# Nanobody side chains at a shallow site on a sulfur carrier protein

A surface made largely of small and nonpolar residues offers a binder few side chains to hydrogen-bond with, so recognition has to draw on shape, exposed backbone and scattered charges. This site on the molybdopterin synthase sulfur carrier subunit from Planctomycetia posed that problem for a series of nanobody (VHH) variants. All structures and binding outcomes were computed rather than measured.

Target sequence: MTDSQSTIEVAMFAAAKALAGSDSLTIELSAGATAGEVLVQLGERCPELQGLLPACRLAVDLQYVAADHLISPGAQLALIPPVSGG

Starting nanobody: DVQLVESGGGLVQPGGSLRLSCVASGFKFKYFIMGWVRQAPGKGLEWVSDIDYFGNTHYADSVKGRFAISRDNAKNTLYLQMNRLKPEDTAVYYCARHSGVGPPGTLDDIDIAGQGTQVTVSS

The two are predicted to dock like this:
């Protein structure tokens, strides 16, 4: 019996795209998963991102969110690396 | 309820050591960047250190080589080992949860902090 998980696509930009080698990554999320879990799952999926991920912002439906933000299965996710000079 | 409870502060002589602990509850500790900030008497808050969910650590220049941050996800506990303490380390130390937005190493993205534990370094 499988867990209540769904897959979700996360768009990759800038340094994240370069490190991932892809415009997007797909991860599995449990029901009730938060943005923090997305970030951890991305690093587990793609270890090259682990150094960058804690500095990135996650955009959910075009808005930056905190790590405790609940993720809906149909949400549009993007990983936005830090801007320089910041 | 989300809670962060610090302990381990006290009075210590210059050159001494203290180990701070912070027990977290009410959230999935392992998915958050955690850190320490401090406020010296009459001063604003100062970022001290953080540790992310992959175990990477960062330190303010003023504490590098003297302080070591660590975490035990099984115990929902954050630690700060403070060695070679100086009078300028005197402050209230706060355990802090990073919001998960933006880079660590600043004060800007702390969303929850504890009530603090006093560290006093004096002869």

Numbering is sequential along each chain and follows no antibody scheme. Residues belong to the binder unless labelled as the target's.

## The helical face

The first variant was K30R/Y53W. K30 had no stable partner, while Y53 lay against target L39, V40 and P54. The variant was predicted to bind better and was carried forward. R30 formed a salt bridge with target E44, and W53 added target L53 to the tyrosine's contacts. Either the charge pair or the broader ring could have helped.

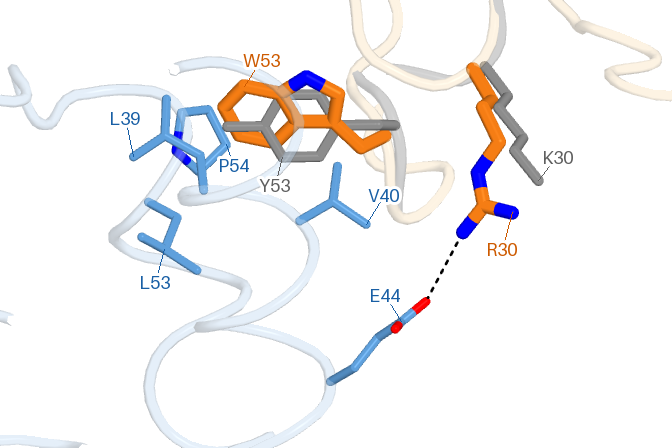
Y53W and K30R with target L39, V40, E44, L53 and P54, with old side chains in gray, new ones in orange and target residues in blue. In every panel, a dashed line is a polar contact in that particular model; a bond that most other predictions lack is treated as absent in the text.

F54M replaced a ring that rested on target V40, G43, Q50 and L53. Next to the best design so far, its modelled binding was far worse. No reliable pose emerged, which suggested that a flexible chain could not stand in for the flat, rigid ring.

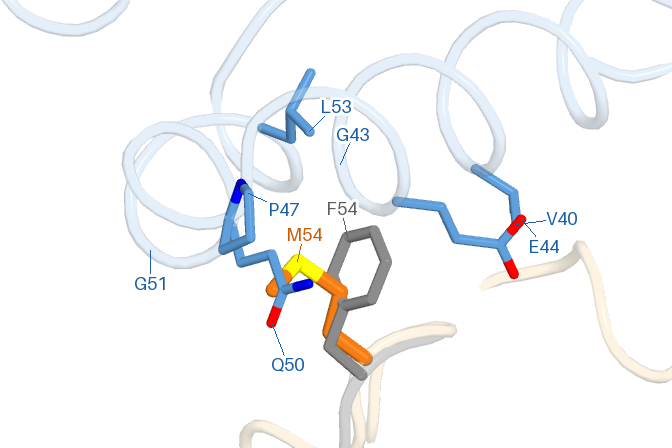
F54M laid onto the earlier design's pose, near target V40, G43, Q50 and L53.

## The helices and the neighboring loop

Y31I/V101I changed two regions. Y31 had touched target G36, E37 and V40, while V101 touched target A66 and made a backbone hydrogen bond to target R57. In this binder, the pair was predicted to be highly detrimental. The complex could not be placed with confidence, and the loss could not be assigned to either substitution.

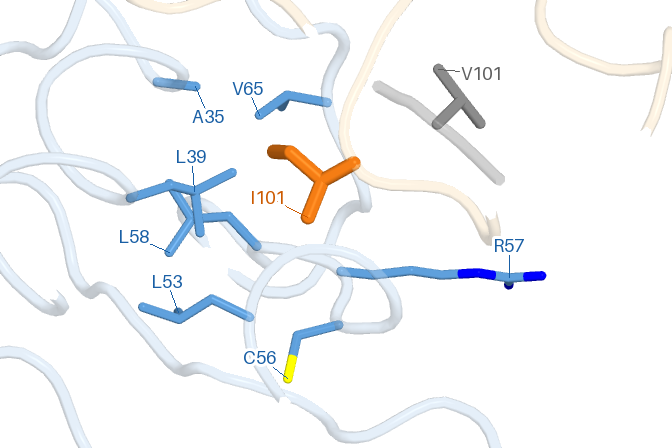
V101I laid onto the earlier design's pose, near target L39, C56, R57 and V65.

F54Y added a hydroxyl to the ring contacting target V40, G43, Q50 and L53. Computed binding dropped sharply. Y54 hydrogen-bonded to the backbone of target L39, V40 and G43, but packed only against target G43 and Q50. The new bonds probably did not repay the cost of burying a polar group and losing nonpolar contact.

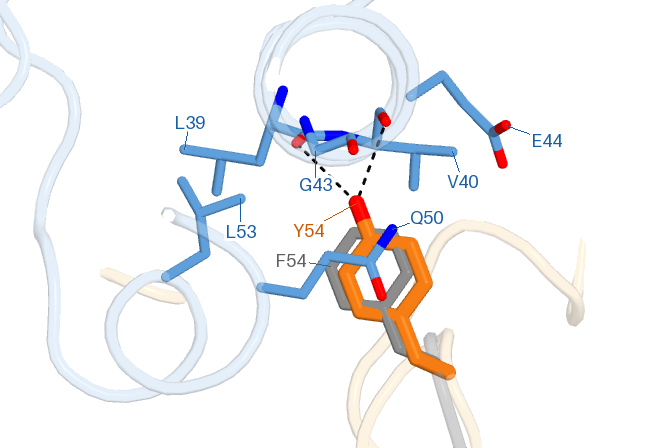
F54Y with target L39, V40, G43, Q50 and L53.

V101Y replaced the valine that met target R57 and A66. The prediction was reduced binding. Y101 lay against target L39, C56 and R57 and hydrogen-bonded to the backbone of target V65, while P104 left target P54. Accommodating the ring may have shifted the binder's loop unfavorably.

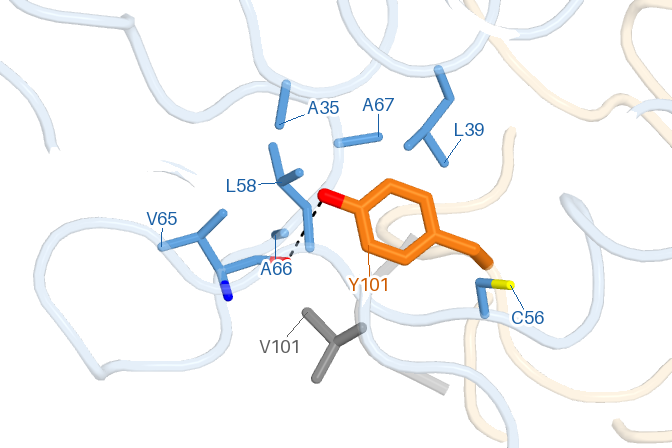
V101Y with target L39, C56, V65 and A66, the old binder laid onto the new pose.

D52I exchanged an acid touching target P54 for a branched hydrocarbon. This variant was expected to bind worse. I52 still touched target P54, so the contacts did not explain the loss.

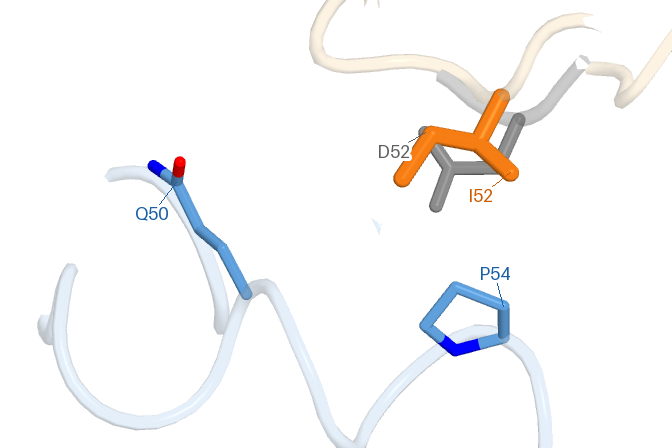
D52I with target Q50 and P54.

F54L put an aliphatic side chain in place of the ring on target V40, G43, Q50 and L53. Compared with the best design so far, predicted binding was far weaker. As with methionine, there was no dependable pose, so hydrophobicity alone appeared insufficient here.

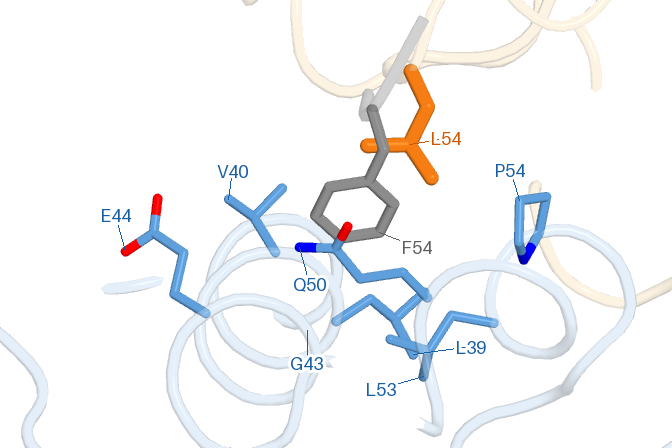
F54L with target V40, G43, Q50 and L53.

V101L lengthened the residue that touched target A66 and bonded through its backbone to target R57. The substitution was predicted to be beneficial and was kept. L101 lost that hydrogen bond but covered both target V65 and A66. Leucine's extra reach probably suited this nonpolar stretch of loop without demanding the room a ring needs.

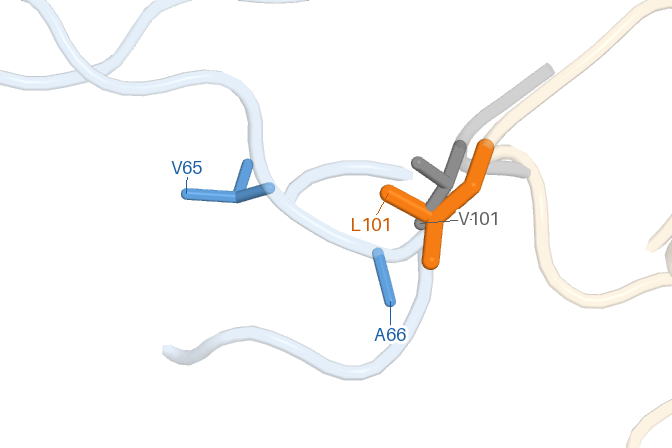
V101L with target V65 and A66.

## The rim of the interface

R30K/P103S altered the arginine paired with target E44 and a proline that grazed target P54. Modelled binding held about steady, and the variant was not adopted. K30 only brushed target V40, and S103 had no lasting contact. L101 gained target Y64, and P104 moved from target P54 to A55. The salt bridge thus seemed dispensable, indirectly pointing to W53 for the earlier gain, although the new contacts might have compensated.

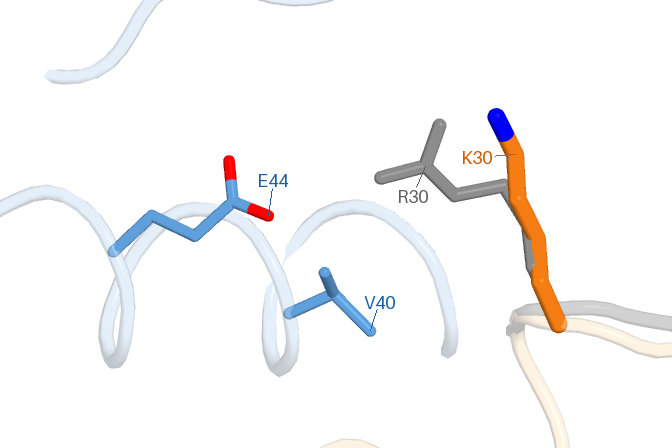
R30K with target V40 and E44.

## The loop contact and the aromatic pair

L101W placed the largest side chain where leucine had met target V65 and A66. The prediction was greatly reduced binding. No credible pose was found, plausibly because the indole was too bulky for this position.

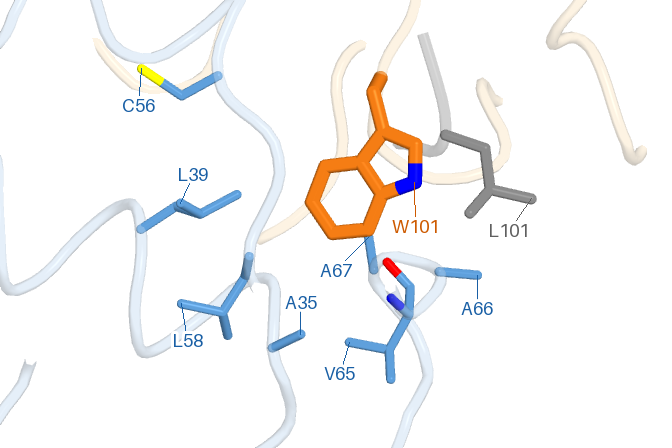
L101W laid onto the earlier design's pose, near target L39, V65, A66 and A67.

L101F offered a smaller ring in place of the same leucine on target V65 and A66. This variant was expected to bind far worse. F101 turned to target A35, L39, R57 and A67, with a backbone hydrogen bond to target R57. G102 gained a backbone bond with target P54, which P104 no longer touched. The added contacts likely reflected a rearranged loop that fitted less well overall.

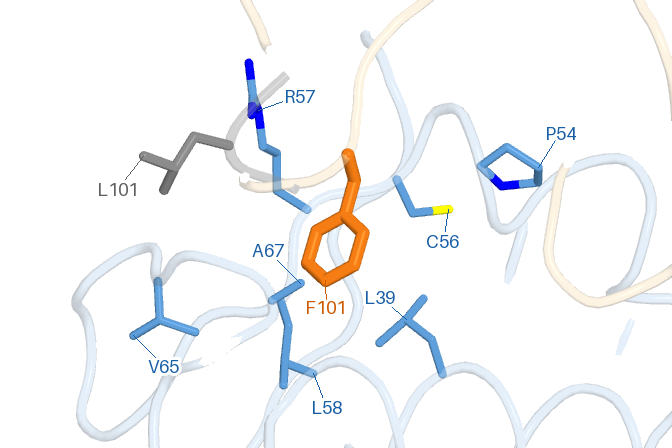
L101F with target L39, P54, R57 and A67, the old binder laid onto the new pose.

W53Y/L101Y changed the tryptophan on target L39, V40, L53 and P54 together with the leucine on target V65 and A66. Against the best design so far, computed binding was far worse. Y53 lost target L53, while Y101 contacted target Y64, V65 and A66 and made a backbone bond to target R57. Target P54 gained contact with the binder's F54 and lost the binder's P104. Both the smaller ring at 53 and the bulk at 101 may have contributed.

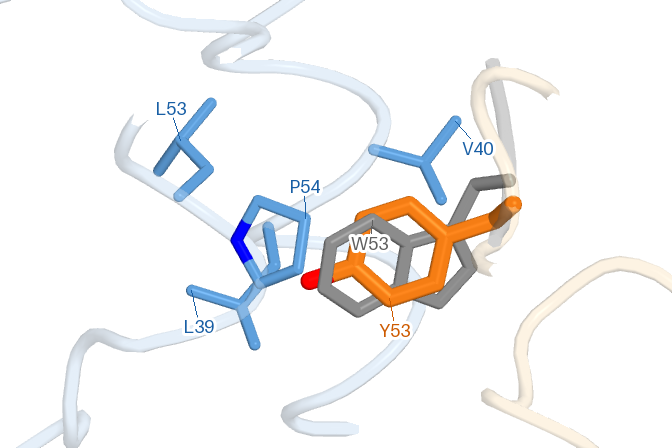
W53Y with target L39, V40, L53 and P54.

F54Y was tried again with L101 present, where F54 still sat on target V40, G43, Q50 and L53. In this background it was predicted to be strongly detrimental. Y54 bonded to the backbone of target L39 and V40 but gave up packing against target V40 and L53, again suggesting that this spot preferred a nonpolar ring tip.

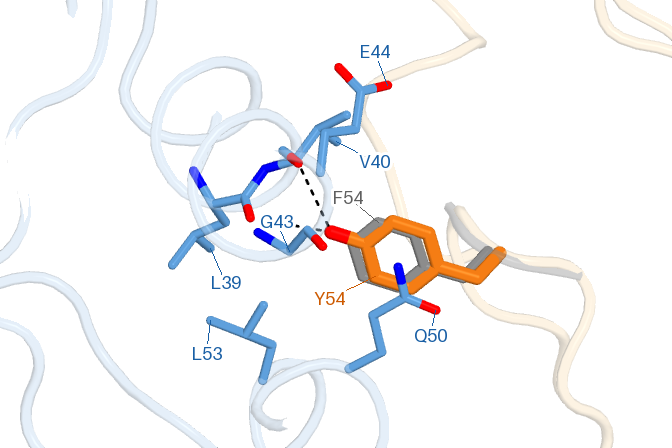
F54Y with target L39, V40, G43, Q50 and L53.

## Around target P54

P103A removed the proline that lightly touched target P54. Predicted binding stayed about level, and proline was retained. A103 had no persistent contact, L101 gained target Y64, and P104 shifted from target P54 to A55. Together with the serine variant, this suggested a tolerant position.

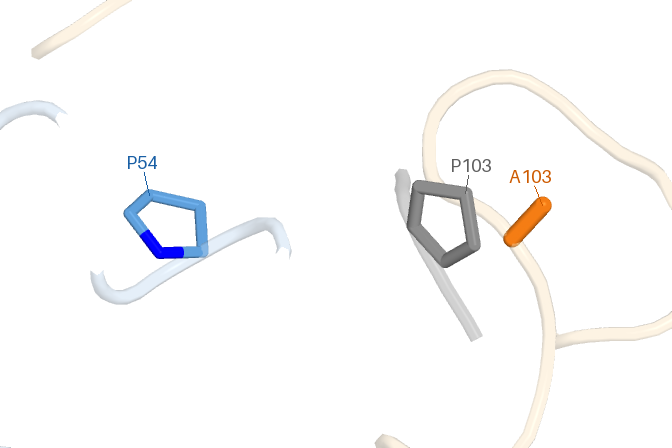
P103A with target P54.

H58Y replaced a histidine that had no consistent contact with the target. The prediction was enhanced binding, and this became the best design so far. Y58 only skimmed target P54, but N56 gained a hydrogen bond to the backbone of target Q50, and P103 settled against target A55. The benefit may therefore have been indirect, through the seating of other residues.

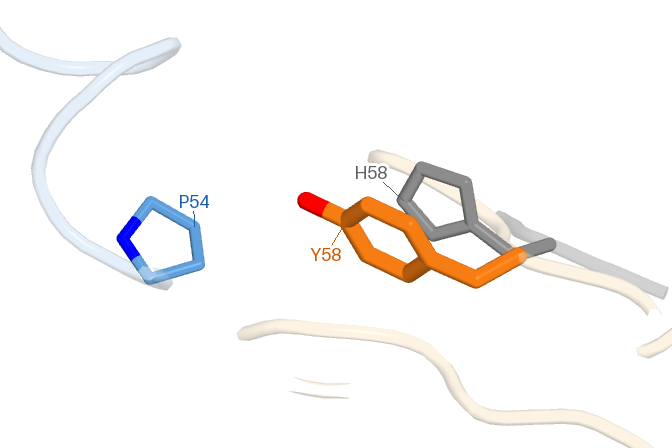
H58Y with target P54.

## The nonpolar patches and their edge

L101F was revisited with Y58 present, where leucine spanned target Y64, V65 and A66. The variant was predicted to bind far worse. F101 contacted target A35, G36, L39, R57, L58, A66 and A67, but R97 lost its salt bridge with target D68 and P103 left target A55. The ring apparently found room at the expense of the surrounding interface.

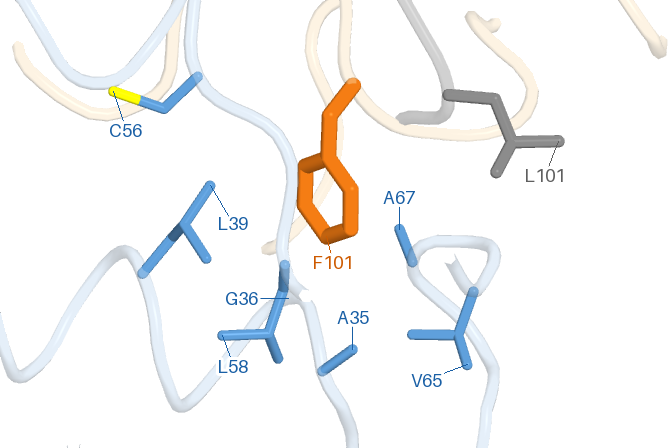
L101F with target A35, G36, L39, L58, V65 and A67.

W53F/F54Y altered both adjacent rings. W53 had covered target L39, V40, L53 and P54, and F54 had covered target V40, G43, Q50 and L53. Relative to the best design so far, modelled binding was far weaker. F53 kept the same partners, while Y54 bonded to the backbone of target L39, V40 and G43 and stopped packing against target V40. The links from R30 to target E44 and from N56 to target Q50 disappeared. Earlier results made F54Y the likelier cause, though W53F was never tested alone.

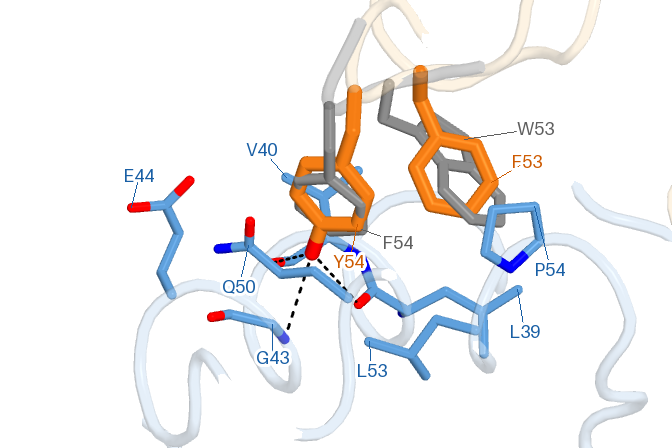
W53F and F54Y with target L39, V40, G43, Q50, L53 and P54.

N56L/Y58N replaced the asparagine bonded to the backbone of target Q50 and the tyrosine skimming target P54. The pair was predicted to be roughly neutral and was not kept. L56 made glancing contact with target Q50 and G51, N58 had no stable partner, and F54 lost target L53. Neither the hydrogen bond nor the tyrosine seemed essential, although one substitution could have offset the other.

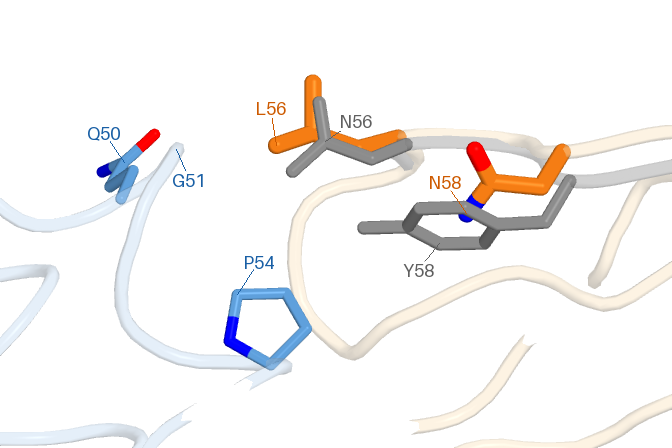
N56L and Y58N with target Q50, G51 and P54.

## The whole interface

The best design overall carried K30R/Y53W/H58Y/V101L. It had a confidently modelled interface and was predicted to bind far better than the start.

Final sequence: DVQLVESGGGLVQPGGSLRLSCVASGFKFRYFIMGWVRQAPGKGLEWVSDIDWFGNTYYADSVKGRFAISRDNAKNTLYLQMNRLKPEDTAVYYCARHSGLGPPGTLDDIDIAGQGTQVTVSS

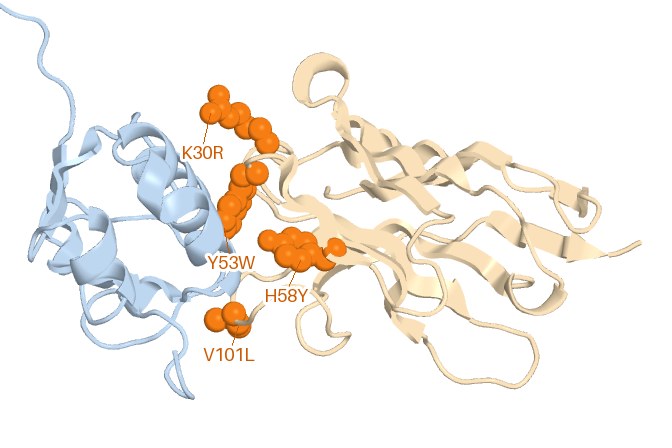
The final complex, with the target in pale blue, the binder in pale orange and side chains that differ from the start as orange spheres.

Against this target, the predictions favored two adjacent aromatic residues on the helical face and a medium-sized aliphatic residue on the loop. Position 54 needed phenylalanine among the residues tried, facing target V40, G43, Q50 and L53. Tryptophan at 53 was favored on less direct evidence. Leucine was best at 101, lying along target Y64, V65 and A66.

Around that core, the predictions preferred aspartate to isoleucine at 52 and tyrosine to histidine at 58, while positions 30, 56 and 103 appeared more tolerant. Y31, F32, I33, the R97 salt bridge to target D68 and the S99 backbone bond to target A67 remained in the interface, but none was tested individually.

The substitutions to avoid, by these predictions, were a hydroxyl-bearing or nonaromatic side chain at 54 and an aromatic ring at 101. At both positions, extra hydrogen bonds or contacts could accompany much weaker computed binding, so side-chain shape seemed the better guide.